# Substitutions in a minibinder against a PqqD family protein

The starting design was a 92-residue minibinder, modelled with a strand and a helix lying against a PqqD family protein from Sphingomonadales.

Target sequence: MNLTDPITLSEDVVAREVGDETMLLDLASGTYFGLSTVGGRFWQFLEDGMSVTTARDRLLELFEVEAEELDADLTDLLGQLAQQGLIAVP

Starting design: SIRMEFGVLIIPAKDEAEFERVIRILRAVLAREHGEPKNMKRFDELKAAYDKEVARIKATNLSDKKKSTEIQIARLDLLAHIYVLMRKAAAQ

The binder's second strand paired with a target strand through backbone hydrogen bonds from L9 to target G34 and from I11 to target Y32. Its third helix covered the neighboring sheet, where L76 nestled among target V14, R16, M23, L24, L25 and Y32. Binder D77 and R87 formed salt bridges with target R16 and E21, respectively.

All structures and effects described here came from computational prediction, not measurement. Each round altered the parent sequence, meaning the best design up to that point, and was judged against it.

## Round 1: V84A

Binder V84, in the third helix, rested against target V18 and E21. Alanine here gave what was predicted to be a far better binder, and V84A entered the parent sequence. A84 retained the contact with V18, and its smaller side chain may have let the helix settle more comfortably on the sheet.

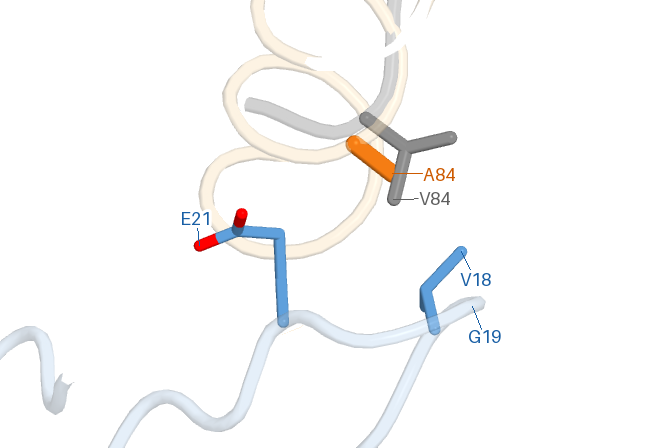
V84A beside target V18, G19 and E21, with the old side chain in gray, the new one in orange and target residues in blue. Each close-up shows one of several predicted models, with close polar atoms joined by dashes; the text goes by what most predictions agree on, which may be fewer bonds.

## Round 2: L9T

Threonine replaced binder L9, which lay against target G34 and shared a backbone hydrogen bond with it. Predicted engagement was severely impaired. The variant could not be placed reliably on the target. Threonine generally suits strands, so the loss of leucine's larger nonpolar surface was a plausible cause.

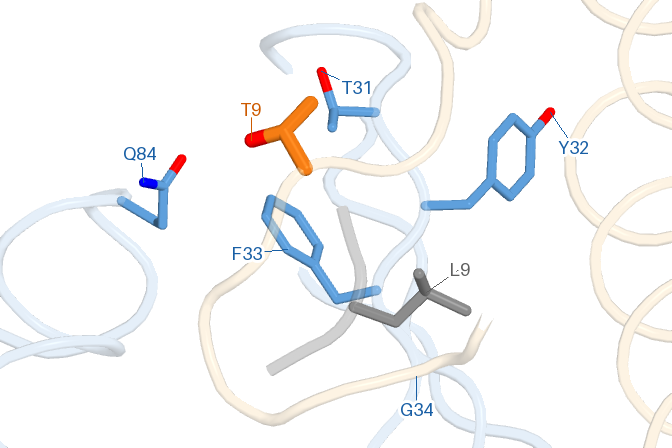
L9T laid onto the parent's pose, near target T31, Y32, F33, G34 and Q84.

## Round 3: A13T

Binder A13, a loop residue that only grazed target G30 and Y32, was changed to threonine. Predicted affinity worsened sharply. No dependable binding arrangement emerged, possibly because a branched side chain did not fit so near the end of the paired strand.

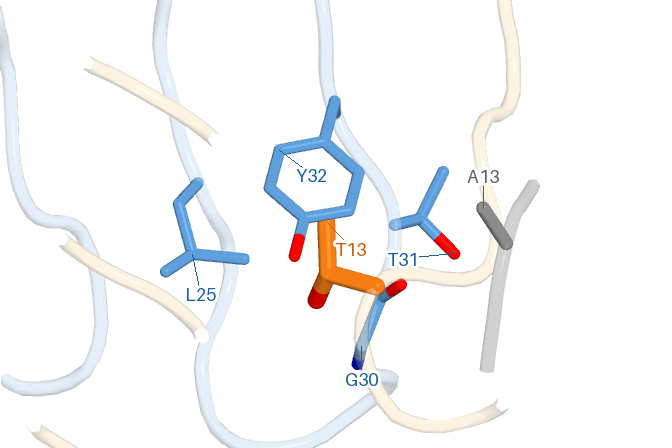
A13T superimposed on the parent's pose, with target L25, G30, T31 and Y32.

## Round 4: L9D

Aspartate was substituted for binder L9, the strand partner of target G34. The result was predicted to be a far worse binder, and its position on the target was uncertain. Aspartate is charged and a poor strand former, and either property could have undermined the pairing.

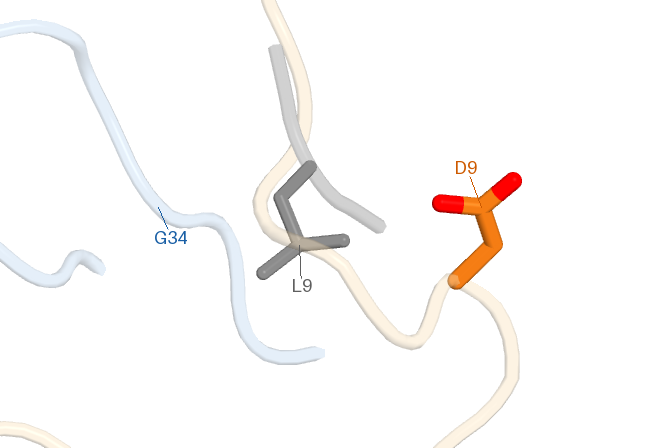
L9D laid onto the parent's pose beside target G34.

## Round 5: V8N

Binder V8 touched target F33, L35 and Q80 and made a backbone hydrogen bond to Q80. With asparagine in its place, engagement was expected to be greatly impaired. No convincing complex was obtained, which suggested that a polar amide was ill suited to the hydrophobic patch formed by F33 and L35.

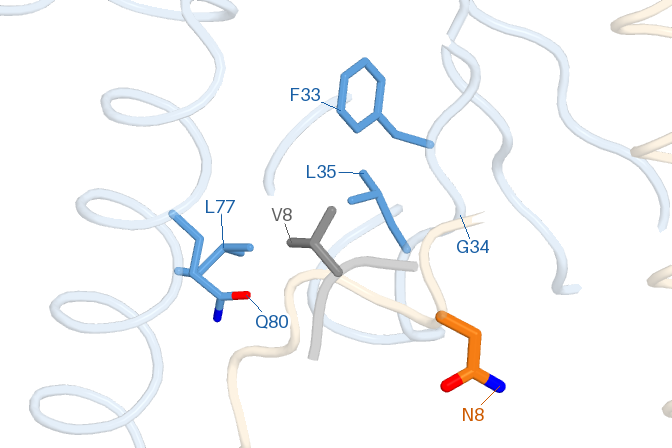
V8N overlaid on the parent's pose, among target F33, G34, L35, L77 and Q80.

## Round 6: F19I

Isoleucine replaced binder F19, a first-helix residue with no persistent target contact. Predicted affinity improved, and F19I joined V84A in the parent sequence.

I19 also stayed off the interface, but contacts shifted elsewhere. Binder E5 gained a hydrogen bond to target Q80, A13 a backbone hydrogen bond with target G30, and Y83 a contact with target G34. Meanwhile, binder F6 left target D73, and A80 left target V18 and M23. The benefit was presumably indirect, perhaps arising from repacking within the binder.

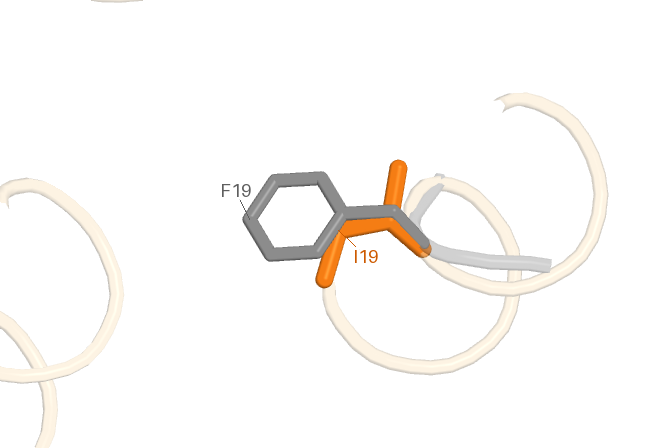
F19I, with no target residue close enough to be drawn.

## Round 7: H81F

Binder H81, which leaned on target V18 from the third helix, became phenylalanine. This was computed to be a much poorer binder. F81 still touched V18, but the hydrogen bonds from binder E5 to target Q80 and from binder R87 to target T37 disappeared. The larger, nonpolar ring may have shifted the binder's seating.

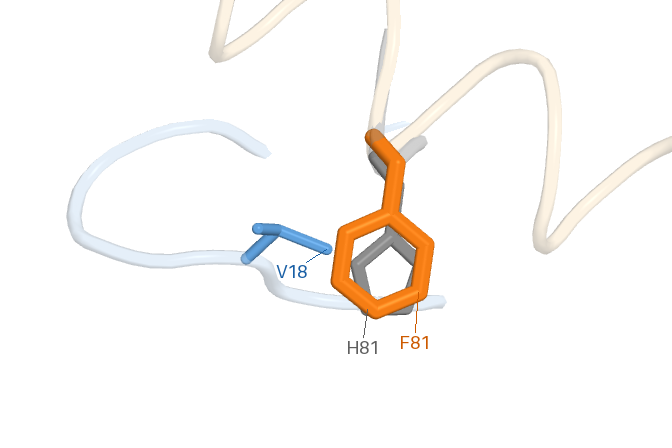
H81F next to target V18.

## Round 8: I10H

Binder I10 lay against target F33 in the paired strands. When the binder took on histidine here, its predicted engagement was strongly impaired. H10 reached both T31 and F33 of the target, while binder E5 lost its bond to target Q80 and Y83 lost contact with target M23. A polar ring was probably a poor exchange for a hydrophobic, strand-favoring side chain.

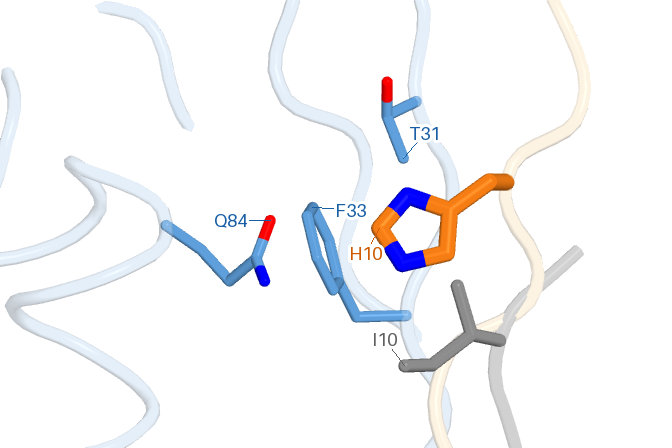
I10H with target T31, F33 and Q84, the old binder laid onto the new pose.

## Round 9: L79F

Phenylalanine replaced binder L79, a helix residue touching target M23 and Y32. Modelled affinity fell steeply. F79 kept both partners, but binder E5 lost its hydrogen bond to target Q80 and V8 no longer packed against that residue. Extra bulk under the helix may have displaced other parts of the interface.

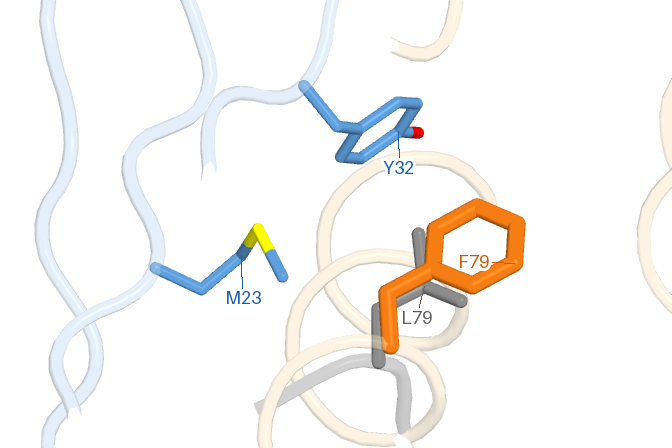
L79F against target M23 and Y32.

## Round 10: Q72N

Binder Q72, which contacted target L27 and made a backbone hydrogen bond to target Y32, was shortened to asparagine. The prediction was for a far weaker binder, with no trustworthy placement on the target. Since the amide was conserved, glutamine's additional reach seemed to be what mattered.

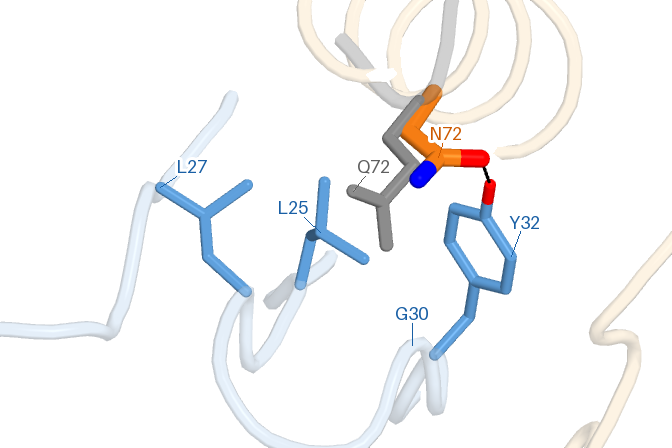
Q72N with target L25, L27, G30 and Y32.

## Round 11: L9F

Binder L9, opposite target G34, was exchanged for phenylalanine. Engagement was predicted to be impaired. F9 preserved both the backbone bond and the packing with G34, but binder F6 moved onto target V38 and L70, and A13 lost its backbone bond with target G30. The penalty was milder than with threonine or aspartate, consistent with a preference for a hydrophobic residue of about leucine's size.

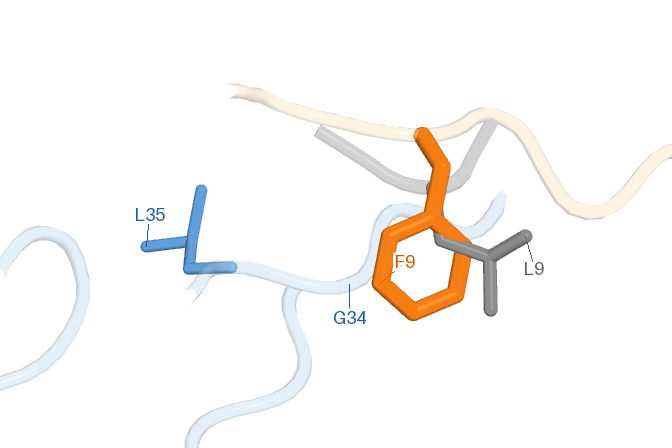
L9F beside target G34 and L35.

## Round 12: E5T

Threonine replaced binder E5, which hydrogen-bonded to target Q80 from the first strand. Computed affinity worsened greatly. T5 made a backbone hydrogen bond to Q80 instead, and binder R87 lost its bond to target T37. The shorter residue apparently could not reproduce the interaction made by glutamate.

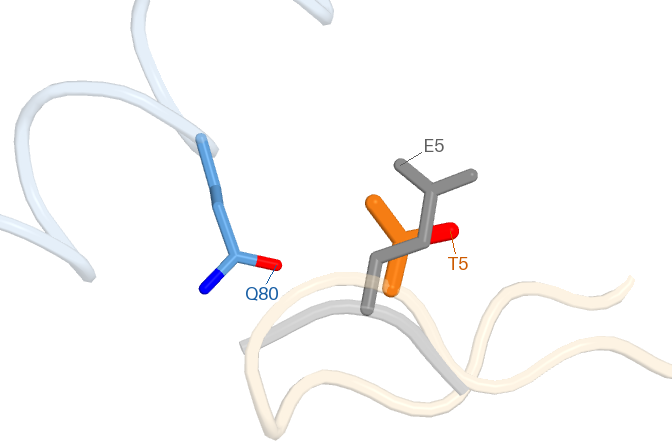
E5T near target Q80.

## Round 13: I11Y

Tyrosine replaced binder I11, which rested on target Y32 and paired with it through the backbone. This was predicted to be a much worse binder. No reliable complex was found, perhaps because the larger ring crowded Y32 and disturbed the strand pairing.

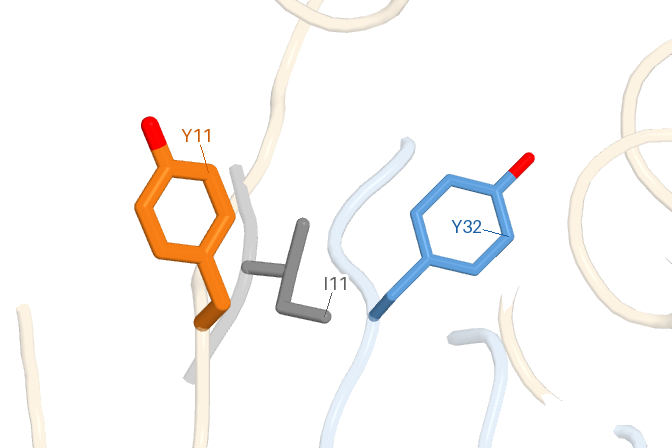
I11Y beside target Y32.

## Round 14: I73W

Binder I73, a helix residue that merely brushed target R16 and L25, became tryptophan. Engagement with the target was expected to be impaired. W73 reached target V14, but binder Q72 lost its bond to target Y32 and L76 lost contact with target L24. Accommodating the indole probably cost more than the added contact returned.

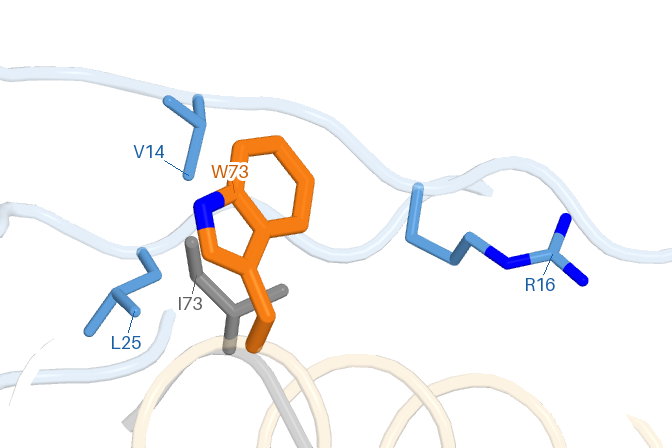
I73W among target V14, R16 and L25.

## Round 15: F6N

Binder F6, a loop residue lying against target D76, was changed to asparagine. Predicted affinity improved, and F6N was carried forward with F19I and V84A. N6 made only glancing contact with target D76 and Q80, so no new interaction explained the gain. A small polar residue may simply have suited this acidic, polar surface better than an aromatic ring.

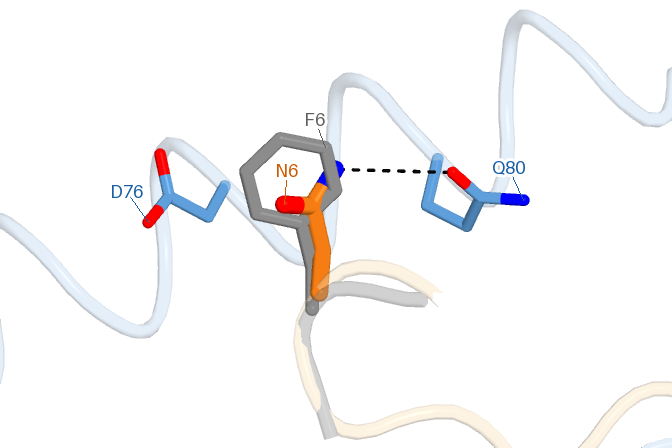
F6N near target D76 and Q80.

## Round 16: E5P

Proline replaced binder E5, the hydrogen-bond partner of target Q80. The variant was computed to be a far poorer binder. P5 had no lasting contact with the target. Like threonine, it lacked glutamate's long polar side chain, and its constrained backbone may also have distorted the first strand.

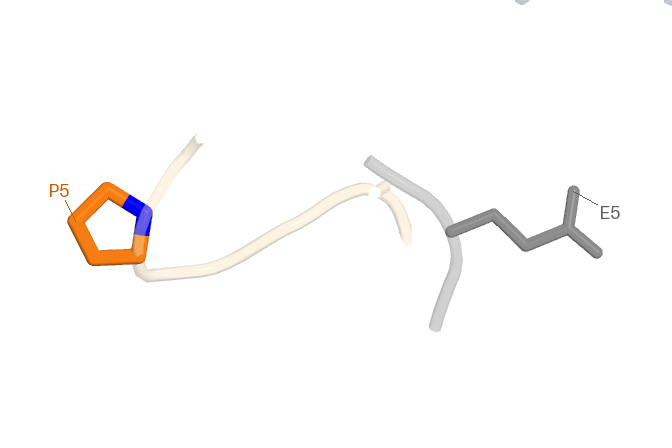
E5P with the old binder laid onto the new pose and no target residue close enough to be drawn.

## Round 17: A80F

Binder A80, which touched target R16 from the third helix, was enlarged to phenylalanine. Predicted engagement was severely impaired. F80 reached target R16, V18 and E21, but binder L76, H81 and Y83 lost their respective contacts with target L24, V18 and G34. The ring probably acted as a wedge between helix and sheet.

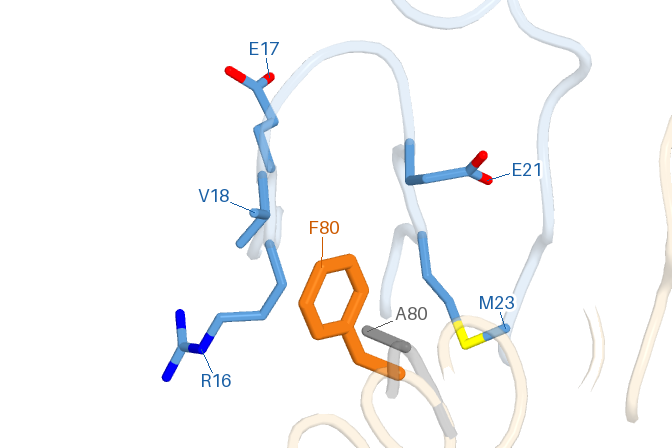
A80F among target R16, E17, V18, E21 and M23.

## Round 18: Y83F

Phenylalanine replaced binder Y83, which contacted target E21, M23, G34 and L35 and hydrogen-bonded to the L35 backbone. Predicted affinity was roughly maintained, and the parent sequence kept tyrosine. F83 retained only E21 and M23, while binder A80 gained contacts with target V18 and M23. The hydroxyl apparently contributed little, or the new packing offset its loss.

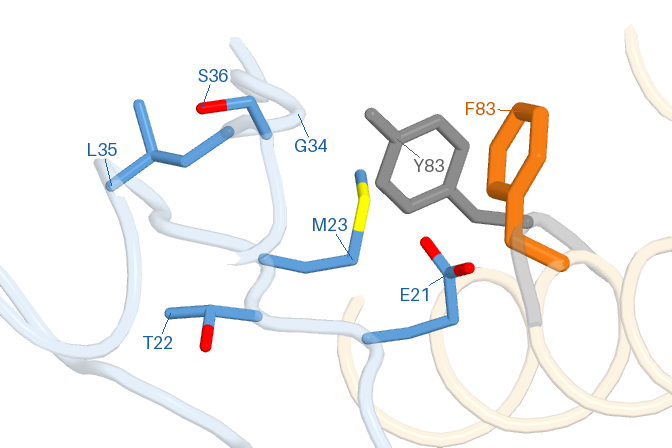
Y83F with target E21, T22, M23, G34, L35 and S36.

## Round 19: N6Y

Binder N6, which skimmed target D76 and Q80, became tyrosine. The prediction was for a far worse binder. Y6 lay against D76, as phenylalanine had, and binder A80 lost contact with target R16. This again suggested that an aromatic ring was unwelcome at this position.

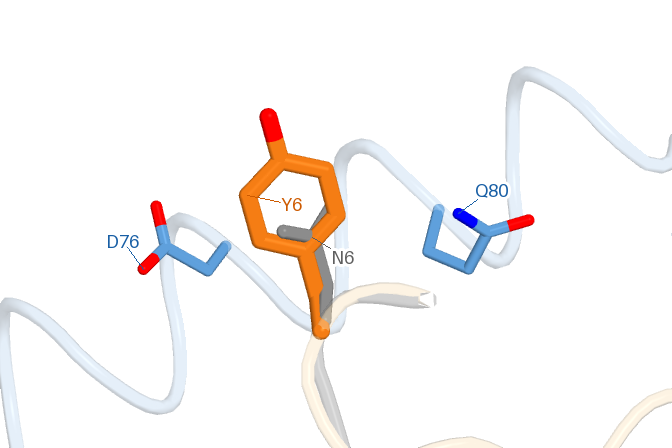
N6Y near target D76 and Q80.

## The final design

The best design combined F6N/F19I/V84A. It was predicted to bind far better than the starting design, and its interface was modelled with confidence.

Final design: SIRMENGVLIIPAKDEAEIERVIRILRAVLAREHGEPKNMKRFDELKAAYDKEVARIKATNLSDKKKSTEIQIARLDLLAHIYALMRKAAAQ

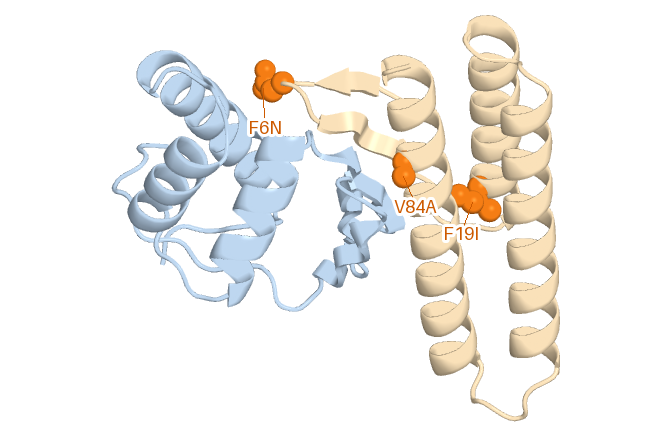
The final complex, with the target in pale blue, the binder in pale orange and the F6N/F19I/V84A side chains as orange spheres.

## What the target wanted from a binder

The predictions favored a hydrophobic binder strand paired with target Y32 to G34, with aliphatic side chains at V8, L9, I10 and I11 and a small residue at A13. Every polar or aromatic replacement tried in that stretch was penalized. Nearby, they favored glutamate at binder position 5 to reach target Q80, and asparagine over an aromatic residue at position 6.

On the binder's third helix, the favored arrangement placed L76 and L79 on the target sheet and kept the full length of Q72. The salt bridges from D77 and R87 were present in both the starting and final designs, though neither they nor L76 were tested. Positions 80 and 84 did best with alanine, while position 83 accepted tyrosine or phenylalanine. Away from the interface, isoleucine was preferred to phenylalanine at position 19. The predictions argued against added aromatic bulk at binder positions 73, 79, 80 and 81, even where the larger side chain touched more of the target.